Nanobody design against a FeoC domain protein

The target is the transcriptional regulator HTH-type FeoC domain-containing protein from the PVC group.

Target sequence: MFSGIVKLLSERGALSVQEIALALGINSSALRPMLGMLEQKGKVLKVEIPCKKACTGGCTESDSMTFYKVRP

Starting nanobody, numbered sequentially along the chain: QVQLQESGGGLVQAGGSLRLSCAASGSLSGVIRRGWYRQAPGKEREFVAAISRFGSTLYRDSVKGRFTISRDNAKNTVYLQMNSLKPEDTAVYYCAAITLRGTKPRYYWGQGTQVTVSS

Computed backbone of the complex, before any changes:
Amino acid sequence: MFSGIVKLLSERGALSVQEIALALGINSSALRPMLGMLEQKGKVLKVEIPCKKACTGGCTESDSMTFYKVRP
Amino acid sequence: QVQLQESGGGLVQAGGSLRLSCAASGSLSGVIRRGWYRQAPGKEREFVAAISRFGSTLYRDSVKGRFTISRDNAKNTVYLQMNSLKPEDTAVYYCAAITLRGTKPRYYWGQGTQVTVSS
């Protein structure tokens, strides 16, 4: 699973947590710790997309606003 | 960098439908998300809908079930199908693109298209 995440990101570029979970067919609750470990090991980078101020209803899902990419 | 041009706005009666288009040009290689925002007079710009490079979608709760975002990659165009329109949907609608270079996200905006829903 860890190699599958890195391979997916290498092939597709940066993806949100939501997109990774959908592509790999796993729950976000299982995915988040794995991404944290990969980040800690220096394999991936975490990027938070800033919510525009006054965004309502569209900035509430962290899985859609948090992206990961392979560390260059 | 990325240039965005909206079209399809106009005046429509409540309950009606409109389809907005957003054509993109320039360098699209860094674009990770495209979407729609809107701004009514005297209010702050608010999120409406977004679509990822691989087709996942996100909607503002108040439009979910009424609005559908889609894309045509061959034309580099994103659409917003707006059904069951209400007067509170009246706003200038802005197309947006988010790019990611390194770890720095950046928003690009179109000029906006007016949508007016009369009762």

Nothing here has been tested at the bench, and all structures and effects on binding are computed predictions.

The first mutant carries L58->K in CDR2, where the leucine only grazes the target's G58 and S64. Should the binder carry this edit, its affinity is predicted to fall. The lysine lies against target C51 and M65 and hydrogen-bonds to the backbone of S62 and S64, but the nanobody shifts, and its framework residues Y37 and E44 leave target C55 and A54. In this pose, the new contacts apparently do not repay those lost.

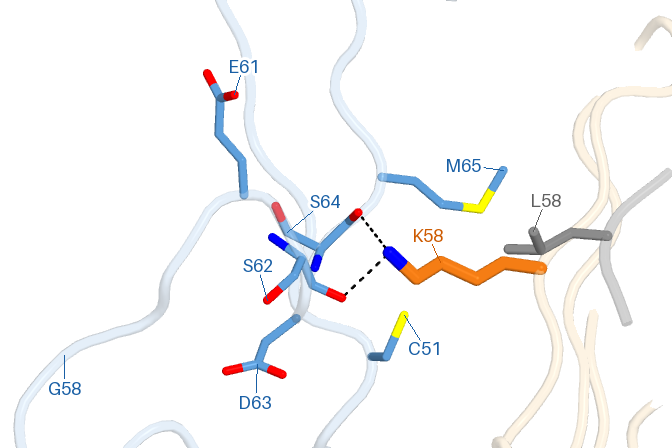
L58->K near target C51, G58 and E61 to M65, with the old side chain gray, the new one orange and target residues blue. Throughout, dashed lines are the polar contacts of just the one model drawn; the description keeps to bonds found in a majority of the models.

The next mutant, also made from the starting sequence, is R33->A + T103->S + P105->V. Binder R33 bonds to the backbone of target S64 and rests on F67, while binder T103 covers target L45 and V47, and binder P105 covers target I49 and P50. Against the parent sequence, the mutant is predicted to be a poorer binder. The pose moves, the alanine and serine scarcely reach the target, and the valine meets target V47. Shortening two side chains may leave this nonpolar surface less well covered.

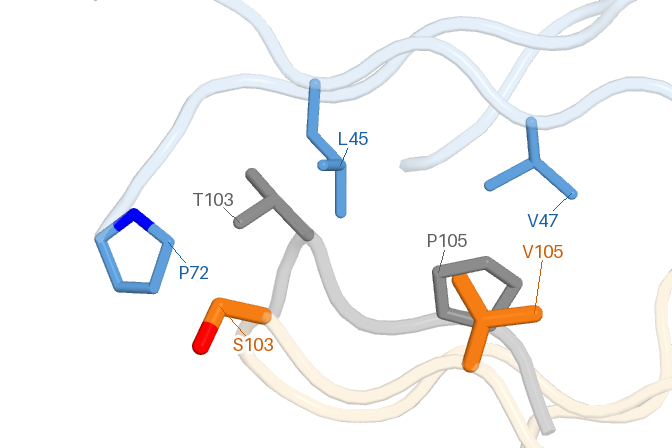
P105->V + T103->S near target L45, V47 and P72, with the old binder laid onto the new pose.

R53->Y + I98->W replaces a CDR2 arginine that bonds to the backbone of target R12 and A14, and a CDR3 isoleucine that touches target I49. The change is predicted to hurt binding badly. No reliable placement of the nanobody emerges, so there are no contacts to explain the result. Lost hydrogen bonds and crowding by the rings are both possible.

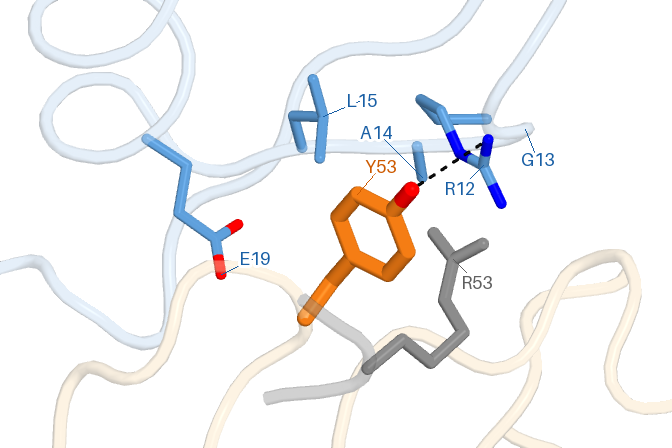
R53->Y beside target R12 to L15 and E19.

I32->V + F54->L + P105->V makes one edit in each CDR. The isoleucine touches target F67, the phenylalanine target R12 and L15, and the proline target I49 and P50. Assuming the binder acquires all three, the complex is expected to be more stable, and this becomes the parent sequence. Both valines keep the old partners. Binder L54 sits against target L15 and E19, and the backbones of binder R53 and L54 now bond to E19, though binder R60 loses its bond to target T56. Leucine may let CDR2 settle around the glutamate, but its contribution cannot be separated from that of the valines.

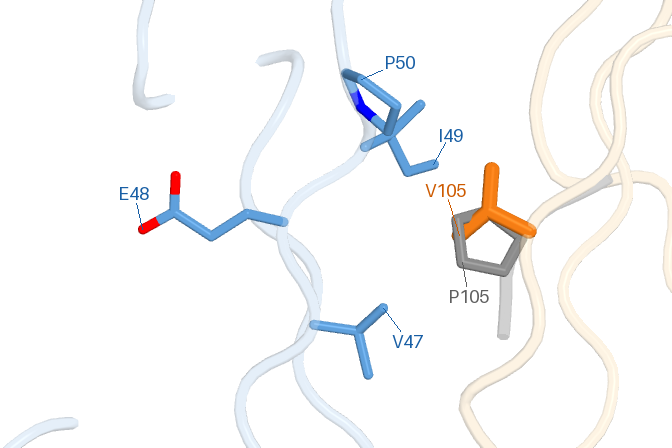
P105->V beside target V47, E48, I49 and P50.

G102->W + V105->M enlarges two CDR3 residues. The glycine's backbone bonds to target K69, and the valine lies on target I49 and P50. Engineered into the parent sequence, the pair loosens predicted binding. The tryptophan keeps the bond and reaches target P72, and the methionine spreads over target V47, I49 and F67. However, binder Y37 leaves target C55 and binder Y107 loses its bond to target P50, suggesting that the added bulk disturbs the fit elsewhere.

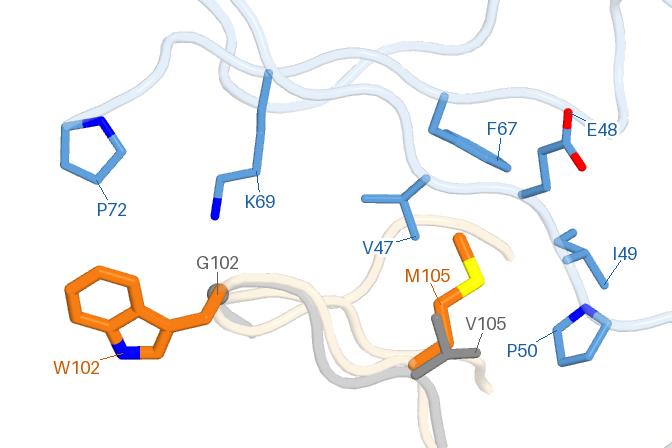
V105->M + G102->W among target V47, I49, F67, K69 and P72.

In R33->G + L54->Y, the arginine by now only brushes target S64 and M65, while the leucine contacts target L15 and E19 and bonds to E19 through its backbone. Should the binder carry both edits, its affinity is expected to fall sharply. The glycine makes no lasting contact, and the tyrosine touches E19 without the bond. The nanobody shifts, taking its Y37 and F47 off the target. Either a more flexible CDR1 or a crowded CDR2 could be responsible.

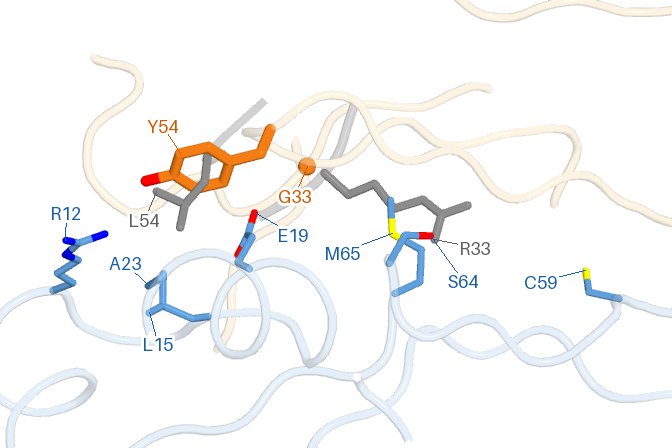
L54->Y + R33->G with target R12, L15, E19, S64 and M65.

L54->A trims that same leucine, which lies on target L15 and E19, to a methyl group. Against the parent sequence, this is predicted to leave a far poorer binder. The complex cannot be modelled with confidence, so the new contacts are unknown. A reasonable inference is that CDR2 needs the leucine's nonpolar bulk to seat itself.

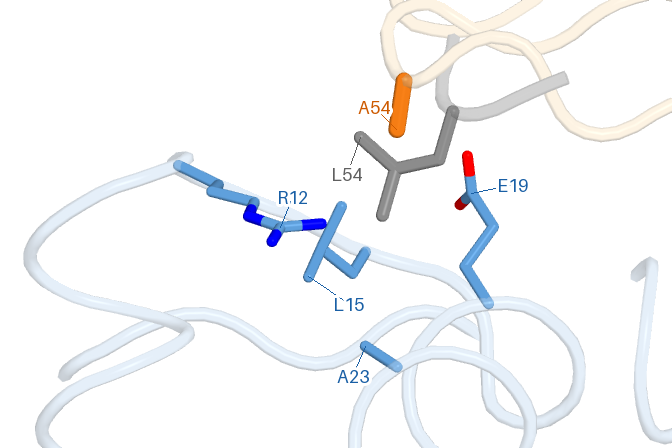
L54->A beside target R12, L15, E19 and A23.

S52->F replaces a CDR2 serine that touches and hydrogen-bonds to target E19. The change is predicted to help binding and is carried forward. The ring gives up the hydrogen bond but spans target E19, S64 and F67, and binder R53 gains contact with target L15. Phenylalanine probably fills space between the target's helices and strand that serine leaves empty, burying enough surface to outweigh the polar bond.

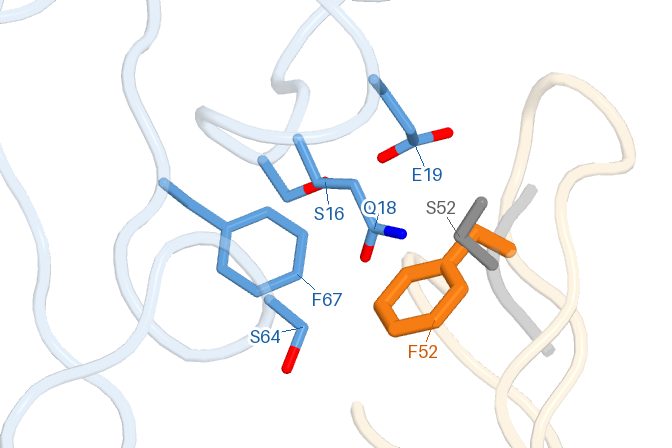
S52->F among target S16, Q18, E19, S64 and F67.

S56->I + L58->K alters two lightly engaged CDR2 residues, the serine skimming target E19 and L22 and the leucine skimming target S64. Assuming the binder acquires both, the modelled complex is more stable, and the pair joins the parent sequence. The isoleucine lies along the target helix at Q18, E19 and L22, the lysine forms a salt bridge with target E61, and binder F52 also reaches target S16. Added burial and charge pairing may both contribute. Since L58->K alone was unfavorable in the starting sequence, its value seems to depend on its neighbors and the pose.

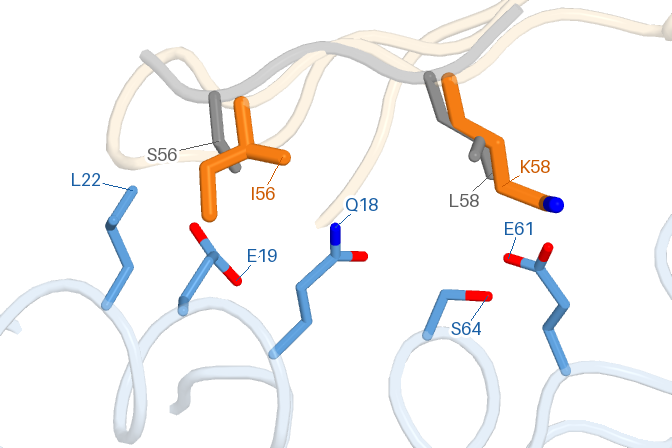
S56->I + L58->K with target Q18, E19, L22, E61 and S64.

Y107->F removes the hydroxyl from a CDR3 ring resting on target I49 and A54. Engineered into the parent sequence, the edit roughly preserves predicted binding, and it is not kept. Phenylalanine holds both contacts and adds target K53. Elsewhere, binder V32 gains target A14 and binder L100 loses target K69. The hydroxyl appears to matter little in this setting.

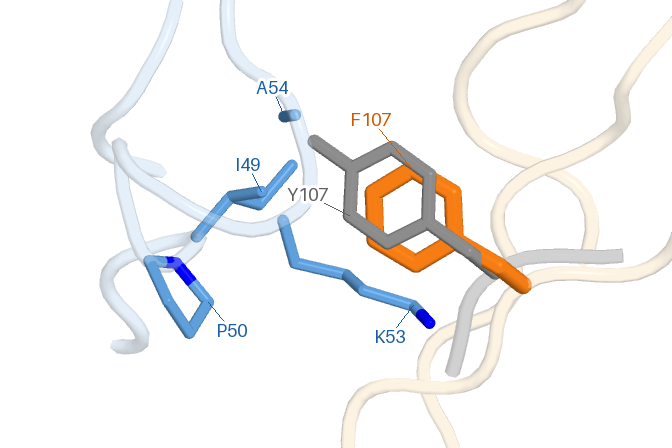
Y107->F beside target I49, P50, K53 and A54.

V32->E + R33->Q + I98->T changes a valine on target F67, an arginine at the edge of target S64 and M65, and an isoleucine on target I49. Should the binder carry this set, its computed affinity drops steeply. The glutamate meets target A14 and F67, the glutamine M65 and the threonine I49, while binder F47, R53 and L100 lose contacts. A likely cost is stripping water from charged and polar groups to press them against nonpolar side chains.

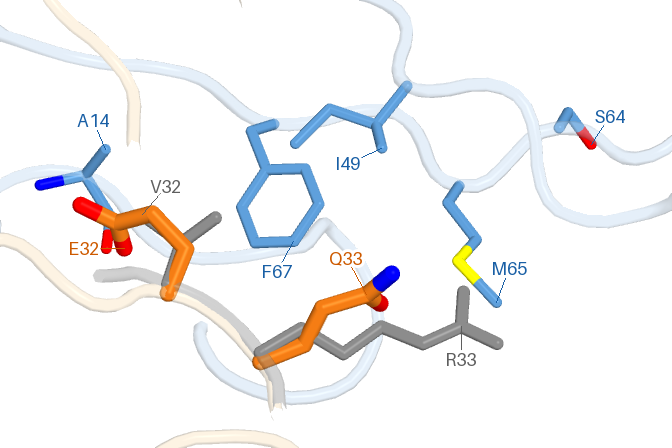
V32->E + R33->Q near target A14, I49, S64, M65 and F67.

In F52->N + R53->W + G102->Q, the phenylalanine spans target S16, E19, S64 and F67. The arginine bonds to target A14 and E19 and touches L15, and the glycine bonds to target K69. Against the parent sequence, the mutant is predicted to bind much more weakly. The asparagine retains only E19, the tryptophan lies on target R12 and L15 without the arginine's bonds, and the glutamine makes only glancing contact. Binder L54 also loses target L15 and its bond to E19, so the CDR2 interactions seem to depend on one another.

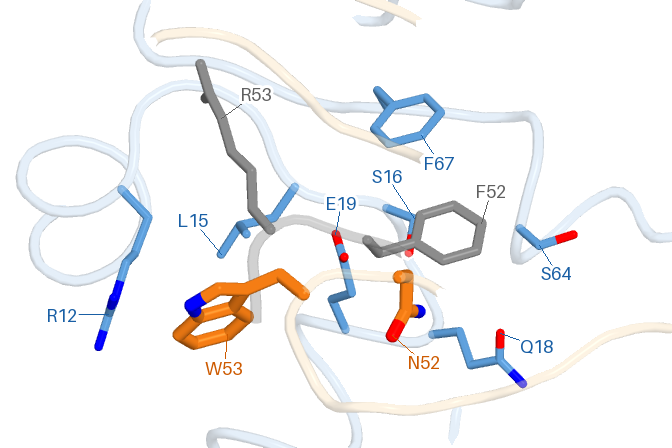
R53->W + F52->N among target R12, L15, S16, E19, S64 and F67.

R33->I + R53->V + L54->N replaces the arginine near target S64 and M65, the arginine bonded to target A14 and E19, and the leucine now covering target R12, L15 and E19. The change is expected to hurt binding severely. The isoleucine contacts target M65 and F67, and the backbone bonds to E19 survive. But the valine lacks the bond to A14, the asparagine leaves R12 and L15, and binder F47 loses its bond to target T56. Holding E19 is apparently not enough without the surrounding contacts.

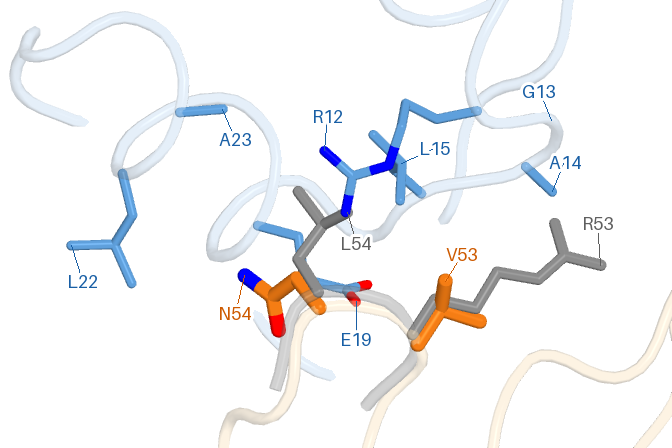
R53->V + L54->N beside target R12 to L15, E19, L22 and A23.

R33->G alone removes a CDR1 side chain that hardly reaches target S64 and M65. Assuming the binder acquires it, the complex is predicted to be less stable. Glycine finds no steady partner, and binder F47 loses its hold on target T56, G57 and G58. The arginine may work indirectly, supporting the shape of the binding face, which would fit the poor showing of the other mutants that replace it.

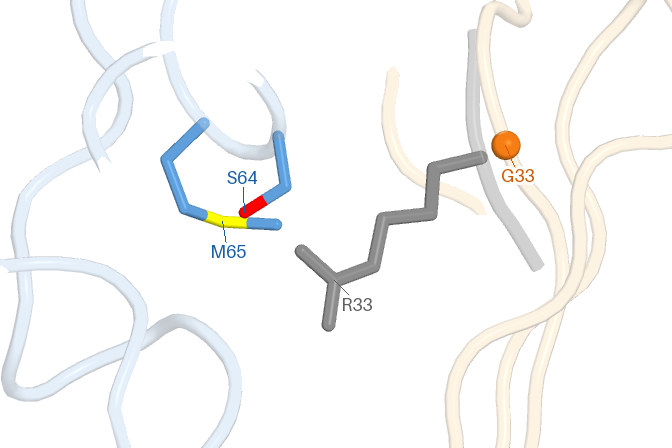
R33->G beside target S64 and M65.

L54->Y alone puts an aromatic ring where leucine fits against target R12, L15 and E19. Engineered into the parent sequence, it greatly loosens predicted binding. Tyrosine still touches R12 and L15, but neither its backbone nor that of binder R53 bonds to E19. The starting phenylalanine lacked these bonds too, which suggests that a ring here holds the loop away from the glutamate.

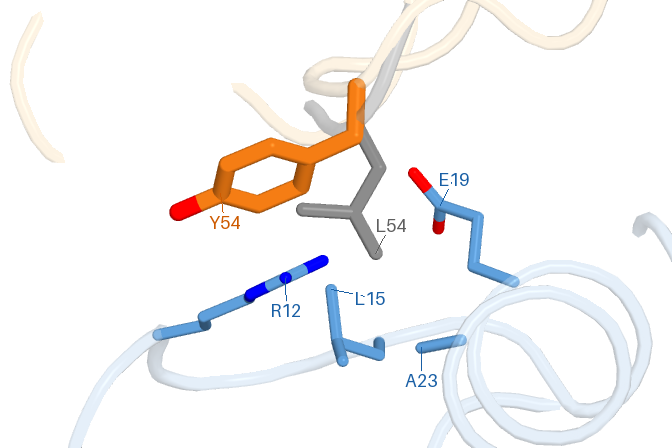
L54->Y beside target R12, L15, E19 and A23.

R53->Y + L100->Q exchanges the arginine engaging target A14, L15 and E19, and a CDR3 leucine lying across target V47, F67 and K69. Should the binder carry both, its affinity is predicted to fall a long way. The tyrosine keeps L15 and E19 but not the bond to A14. The glutamine touches A14 and bonds to K69 while leaving V47 and F67, and binder K58 loses its salt bridge to target E61. The new hydrogen bond probably cannot make up for these losses.

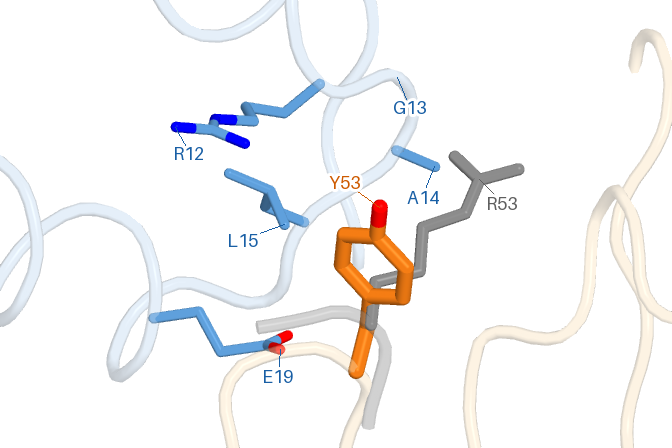
R53->Y with target R12, G13, A14, L15 and E19.

The best design overall carries I32->V + S52->F + F54->L + S56->I + L58->K + P105->V. It is predicted to bind far better than the starting nanobody, and its interface is modelled with confidence.

Final sequence: QVQLQESGGGLVQAGGSLRLSCAASGSLSGVVRRGWYRQAPGKEREFVAAIFRLGITKYRDSVKGRFTISRDNAKNTVYLQMNSLKPEDTAVYYCAAITLRGTKVRYYWGQGTQVTVSS

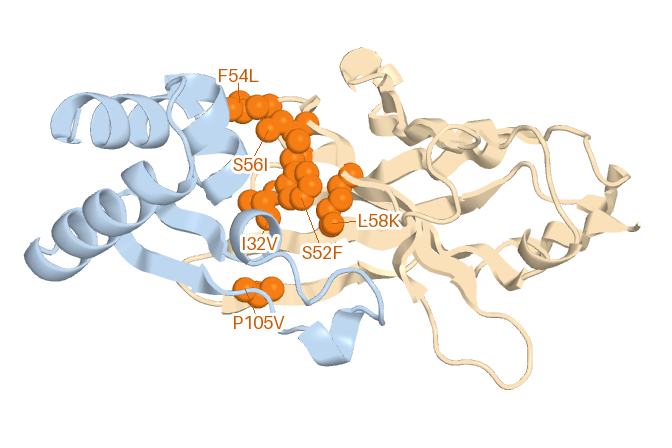
The final complex, with the target pale blue, the binder pale orange and the side chains that differ from the start as orange spheres.

The predictions favor a CDR2 fitted closely around target L15 and E19, with the backbone of binder positions 53 and 54 bonded to the glutamate. The clearest evidence, from single edits, supports an aromatic ring at 52 and a medium-sized aliphatic side chain, leucine, at 54. Combined edits also point to arginine at 53 for the backbone of target A14, isoleucine at 56 for the helix around target L22 and, with that CDR2 in place, lysine at 58 for target E61.

On the target's nonpolar patch of V47, I49, P50 and F67, the predictions favor modest aliphatic side chains, as in binder V32, I98, L100 and V105, with either tyrosine or phenylalanine at 107. They also favor keeping binder R33 and G102, and leaving framework Y37, R45 and F47 against the target loop from C55 to G58. They argue against alanine or tyrosine at binder position 54 and glycine at 33. Less certainly, because the edits came in groups, they discourage polar residues at 32, 54, 98 and 100, extra bulk at 98, 102 and 105, and replacing R53.